Target, a STAS domain-containing protein from Streptomyces: MDEPVTPSFGTGPHTVRLALTGDLDYDSCAELLERVRRALDDGGEVQELHLDCRELGLVDSMGLSTLLQIHRSACRDGIALHLADVGPALRRLLELTGTYEYLTTPRQYEPPAESGHGRS

Starting design, a 64-residue minibinder: PGPKEMLERVLRETEEAYREDEEAYERYLKEGGEDEEIIEEFKFYIRMGKFDAKALKKLIAALN

The site is mostly helical. Target Met62, Leu64, Leu68 and Tyr102 offer nonpolar surface, while Arg72 and Arg76 form a positive patch beside Cys75. The binder lays two helices across it. All binding effects described here come from structure prediction, as do the structures, and none is measured. Each mutant is compared with the template, the best design so far, initially the starting sequence.

M48L is inferior by the score. Met48, on binder helix 2, rests against target Arg72, Cys75 and Tyr102, whereas the leucine mutant cannot be placed reliably. A shorter, branched side chain may lack the reach this spot needs.

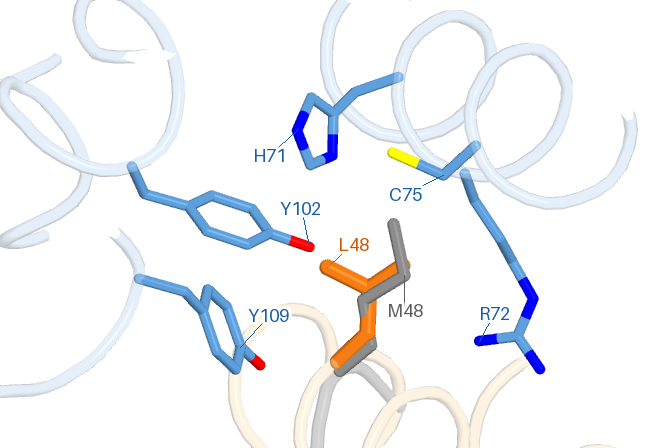
M48L overlaid on the template pose, with the old side chain gray, the new one orange, and target residues including Arg72, Cys75 and Tyr102 blue. These views use one predicted model apiece and draw its polar contacts as dashes; the text goes by what most predictions agree on, which may be fewer bonds.

F44D also scores as inferior. Binder Phe44 only grazes target Cys75 and Arg107, so its contacts explain little. The mutant's binding mode is uncertain, and aspartate's low helix propensity could contribute.

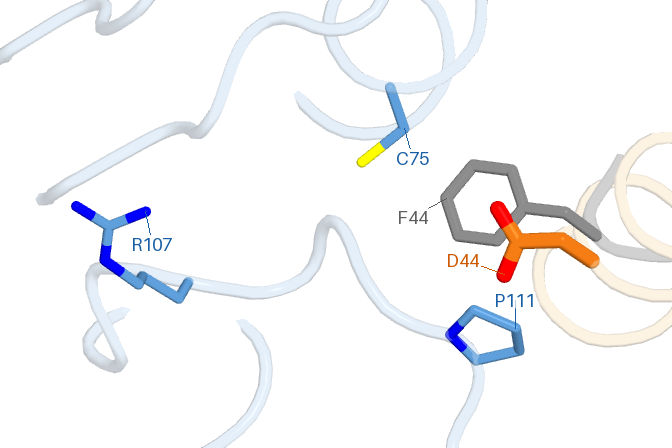
F44D near target Cys75, Arg107 and Pro111.

On helix 1, L7Y is inferior to the template. Binder Leu7 sits against target Ser61 and Met62. With tyrosine no dependable complex emerges, perhaps because the ring is too bulky there.

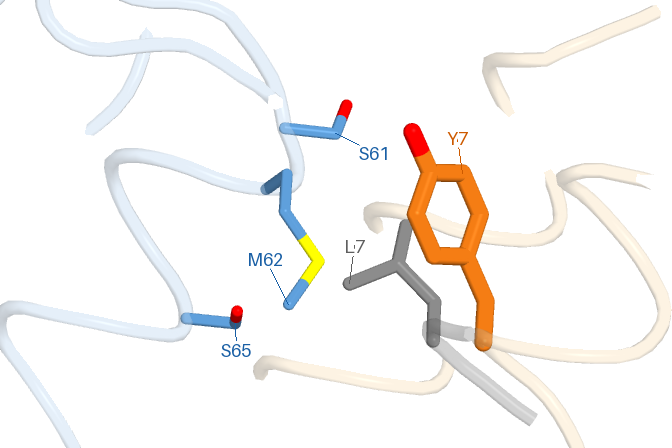
L7Y on the template pose, with target Ser61, Met62 and Ser65.

The score puts M48F below the template. Methionine's packing with target Arg72, Cys75 and Tyr102 gives way to an uncertain pose. Since leucine also loses, flexibility and shape seem to matter beyond hydrophobicity alone.

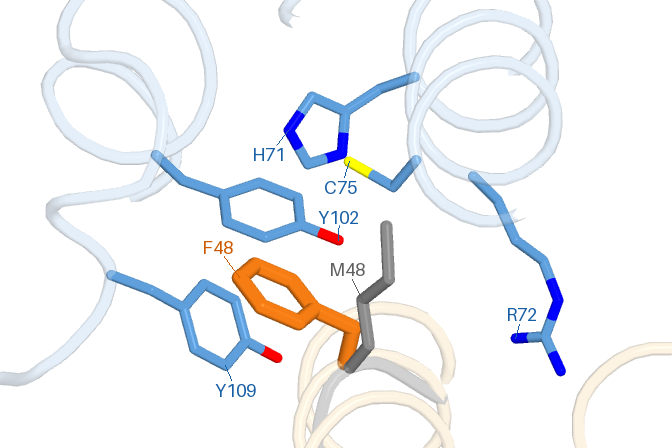
M48F overlaid among target His71, Arg72, Cys75 and Tyr102.

D52P gives an inferior mutant. Binder Asp52 lies against target Tyr102 and hydrogen bonds to it. Proline cannot supply that side-chain bond and probably distorts helix 2, though the prediction is too uncertain to show this.

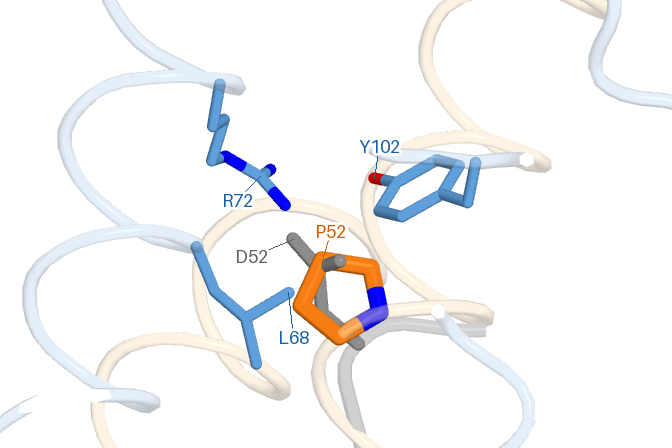
D52P on the template pose, with target Leu68, Arg72 and Tyr102.

L56Q is inferior by the score. Leu56, on binder helix 2, covers target Ser65 and Leu68. The mutant finds no settled position, plausibly because a polar amide is a poor partner for the target leucine.

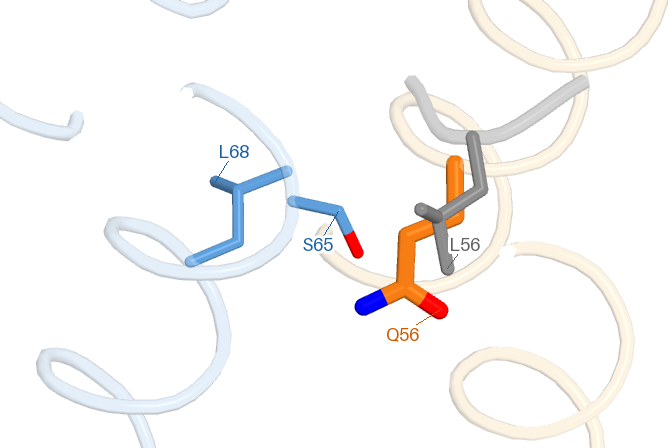
L56Q beside target Ser65 and Leu68.

At the same position, L56P is likewise inferior. Leucine's contacts with target Ser65 and Leu68 again have no reliable replacement. Both mutations remove a large nonpolar side chain, and proline may also bend the helix.

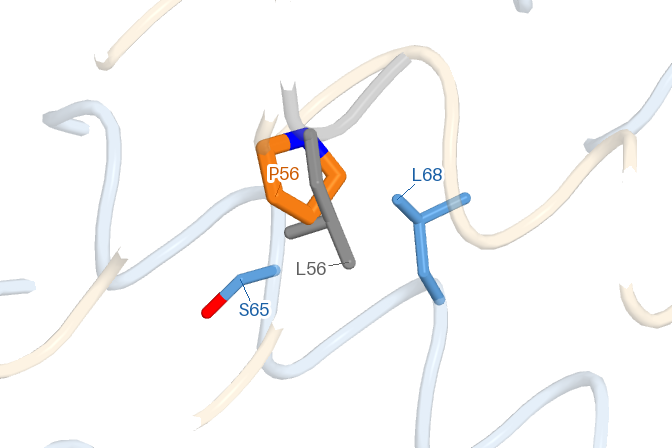
L56P overlaid beside target Ser65 and Leu68.

D21S comes out inferior. Asp21, on binder helix 1, forms a salt bridge with target Arg76. Neutral serine leaves the docking uncertain, suggesting that the charge pair helps anchor this end.

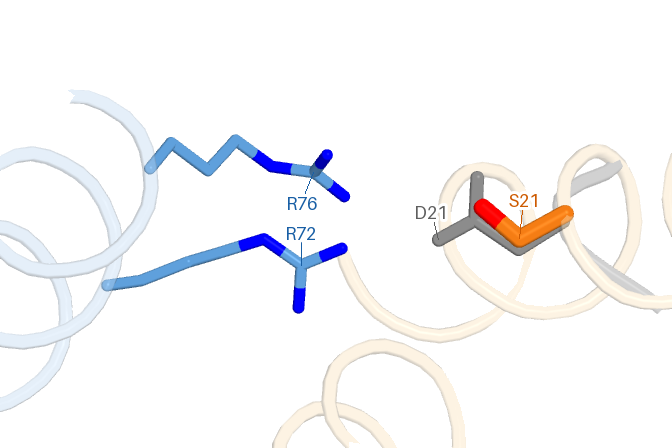
D21S on the template pose, with target Arg72 and Arg76.

By the score, A55R is inferior. Ala55, on binder helix 2, lightly brushes target Leu68 and Thr99. The mutant has no trustworthy pose, and a long, charged side chain probably fits this fairly nonpolar spot badly.

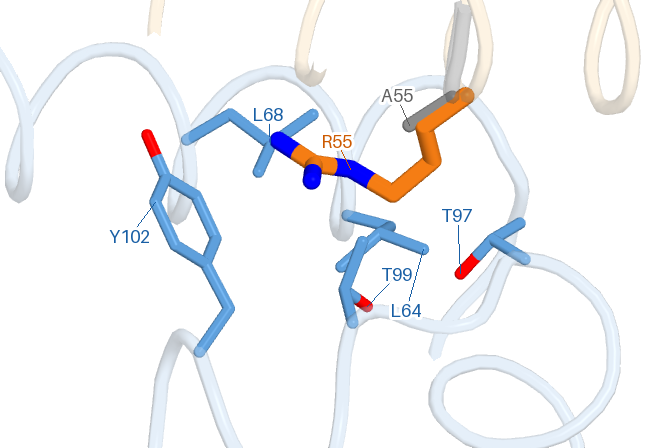
A55R overlaid among target Leu64, Leu68, Thr97 and Thr99.

R47N scores about level with the template and is not kept. Arg47, on binder helix 2, makes a salt bridge with target Glu110, while asparagine holds no lasting contact. That peripheral pair appears dispensable.

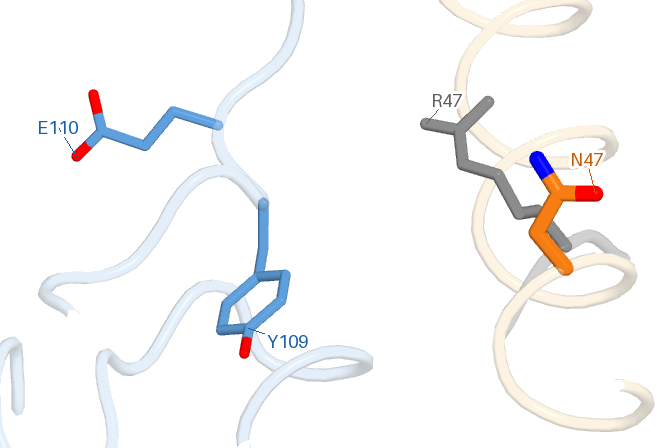
R47N near target Tyr109 and Glu110.

D21F is inferior by the score. The binder gives up the carboxylate that pairs with target Arg76, and its placement becomes unreliable. A small polar residue and a large aromatic one both lose here, pointing to the missing charge as the shared cause.

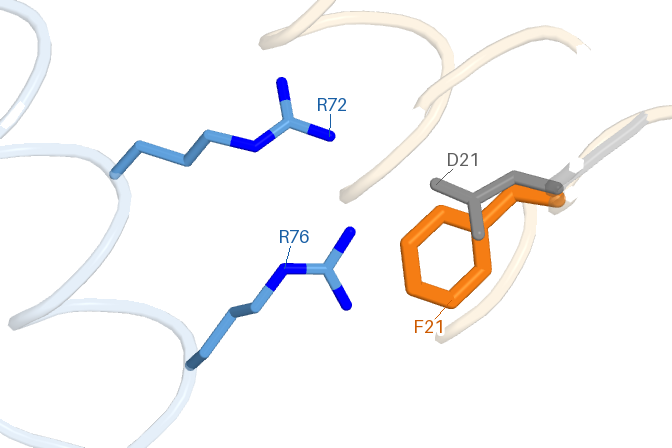
D21F on the template pose, with target Arg72 and Arg76.

A17E is far superior by the score and becomes the template. Ala17, on binder helix 1, scarcely reaches target Arg72. Glutamate lies along both Arg72 and Arg76 and forms salt bridges with them. Its length and negative charge probably suit this basic patch, complementing binder Asp21 one turn away.

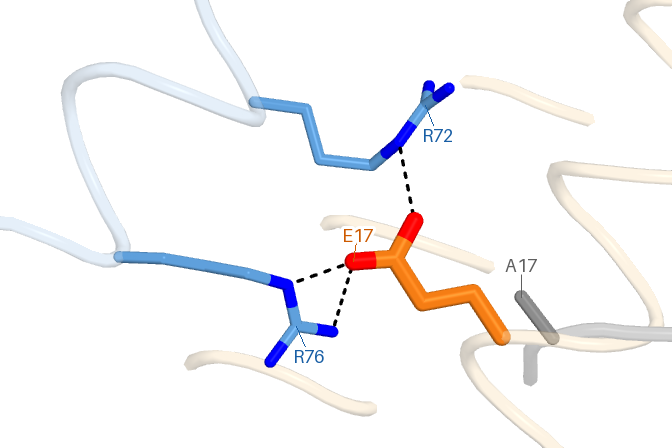
A17E with target Arg72 and Arg76.

Against this template, D52L is far inferior. Binder Asp52 now has a salt bridge to target Arg72 and packing with Leu68, alongside its contact and hydrogen bond with Tyr102. Leucine is similar in shape but can make neither polar interaction, which likely explains why no convincing complex is predicted.

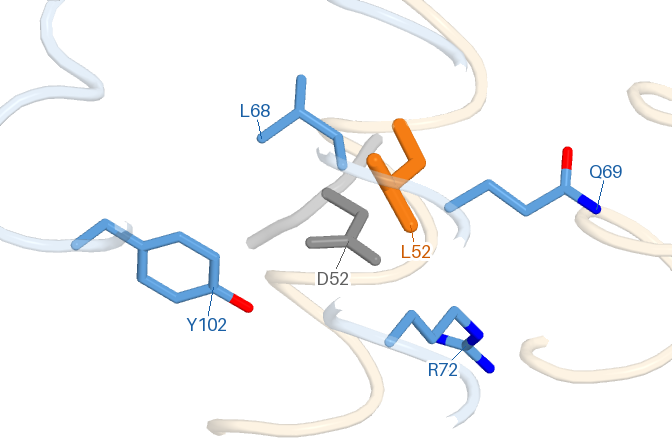
D52L among target Leu68, Gln69, Arg72 and Tyr102.

The double mutant F44Y and Y45F is superior, and both helix 2 mutations carry forward. Binder Phe44 leans on target Arg107 in the template, whereas Tyr44 only skims Cys75, Arg107, Gln108 and Tyr109. Binder Phe45 keeps the packing of Tyr45 against target Cys75 and Arg76 but loses the hydrogen bond to the Cys75 backbone. These contacts do not explain the gain, and neither mutation can be credited alone.

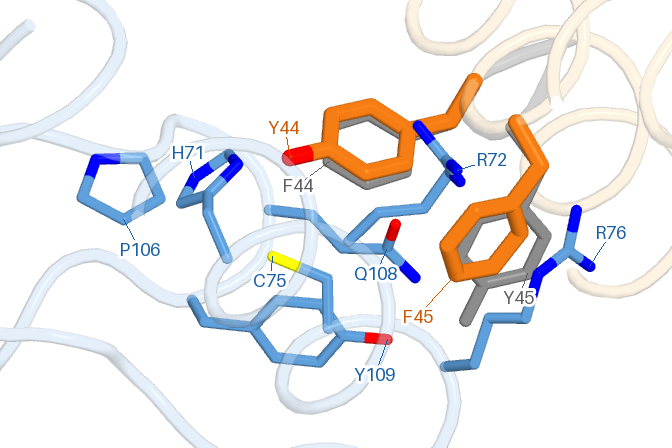
F44Y and Y45F near target Cys75, Arg76, Gln108 and Tyr109.

Together, M6V and F45W are far inferior by the score. Binder Met6 covers target Tyr26 and Met62, while Phe45 meets target Cys75 and Arg76 at the other end of the interface. The mutant cannot be positioned with confidence. Valine may be too short or tryptophan too large, but their effects are not separated.

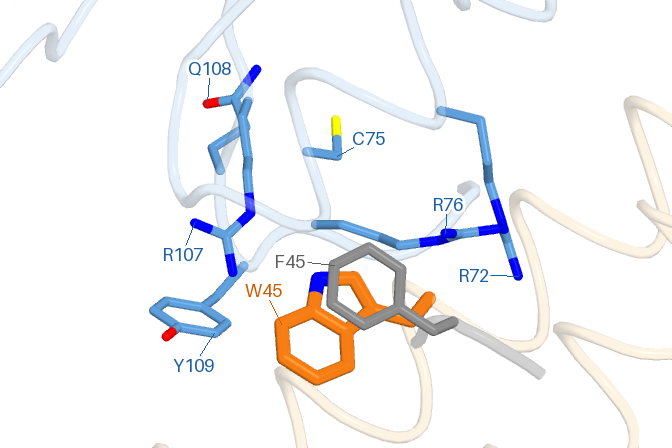
F45W near target Arg72, Cys75, Arg76 and Arg107.

T14N leaves the score essentially unchanged, so the template stays. Thr14, on binder helix 1, has no persistent partner in this template, while asparagine touches and hydrogen bonds to target Arg72. Binder Arg47 also regains its salt bridge with target Glu110. Added contacts evidently need not improve predicted binding.

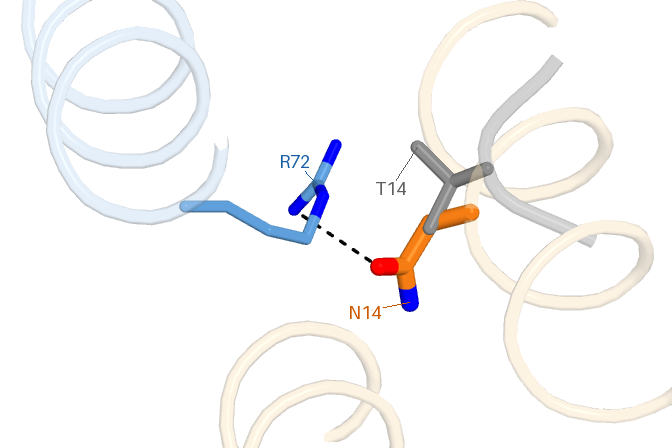
T14N beside target Arg72.

A55V proves far superior by the score and is carried forward. Where binder Ala55 only grazes target Leu68 and Thr99, valine nestles against both. It probably fills a small nonpolar gap. Arginine's loss on the starting template fits a space that suits modest, uncharged bulk.

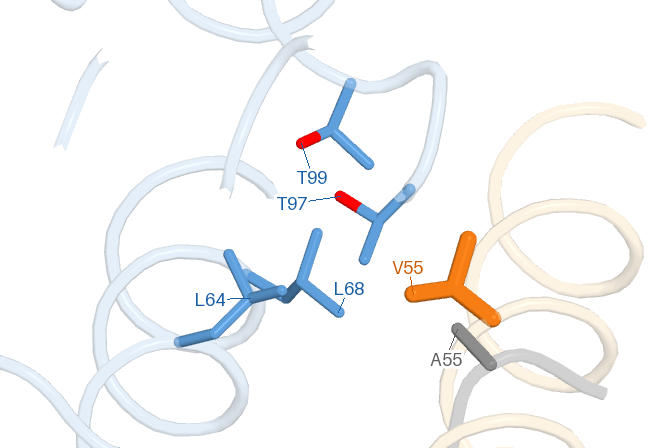
A55V among target Leu64, Leu68, Thr97 and Thr99.

D52E is inferior to the updated template. Glutamate keeps the packing against target Leu68 and Tyr102 and the hydrogen bond to Tyr102, but trades the Arg72 salt bridge for a hydrogen bond to His71. Binder Glu17 also stops resting against target Arg76. The extra methylene seems to move the charge out of its preferred place.

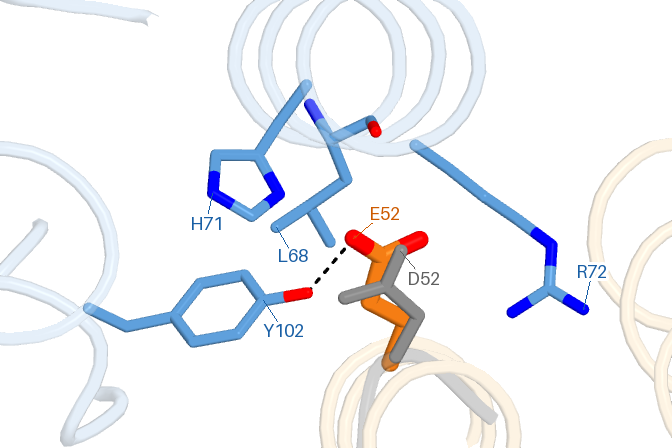
D52E with target Leu68, His71, Arg72 and Tyr102.

The best design overall carries A17E, F44Y, Y45F and A55V. It is far superior to the start by the score, and its interface is predicted with confidence.

Final sequence: PGPKEMLERVLRETEEEYREDEEAYERYLKEGGEDEEIIEEFKYFIRMGKFDAKVLKKLIAALN

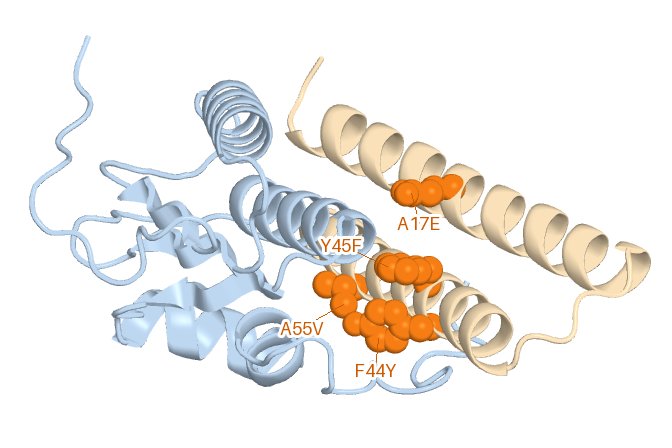
The whole final complex, target pale blue and binder pale orange, with side chains that differ from the start as orange spheres.

The predictions favor a binder that meets target Arg72 and Arg76 with well-placed acids: Glu17 reaching both, Asp21 pairing with Arg76, and Asp52 linking Arg72 with target Tyr102. They also favor closely fitted nonpolar side chains, with flexible Met48 against target Cys75 and Tyr102, compact Val55 and Leu56 around target Leu68, and Leu7 beside Met6 at target Met62. Binder Tyr44 and Phe45 are favored as a pair, while positions 14 and 47 tolerate asparagine.

The predictions disfavor removing the acids at binder positions 21 and 52, lengthening Asp52, replacing Met48 with leucine or phenylalanine, and putting proline into helix 2. They also argue against tyrosine at 7, aspartate at 44, arginine at 55, glutamine at 56, and the combination of Val6 with Trp45.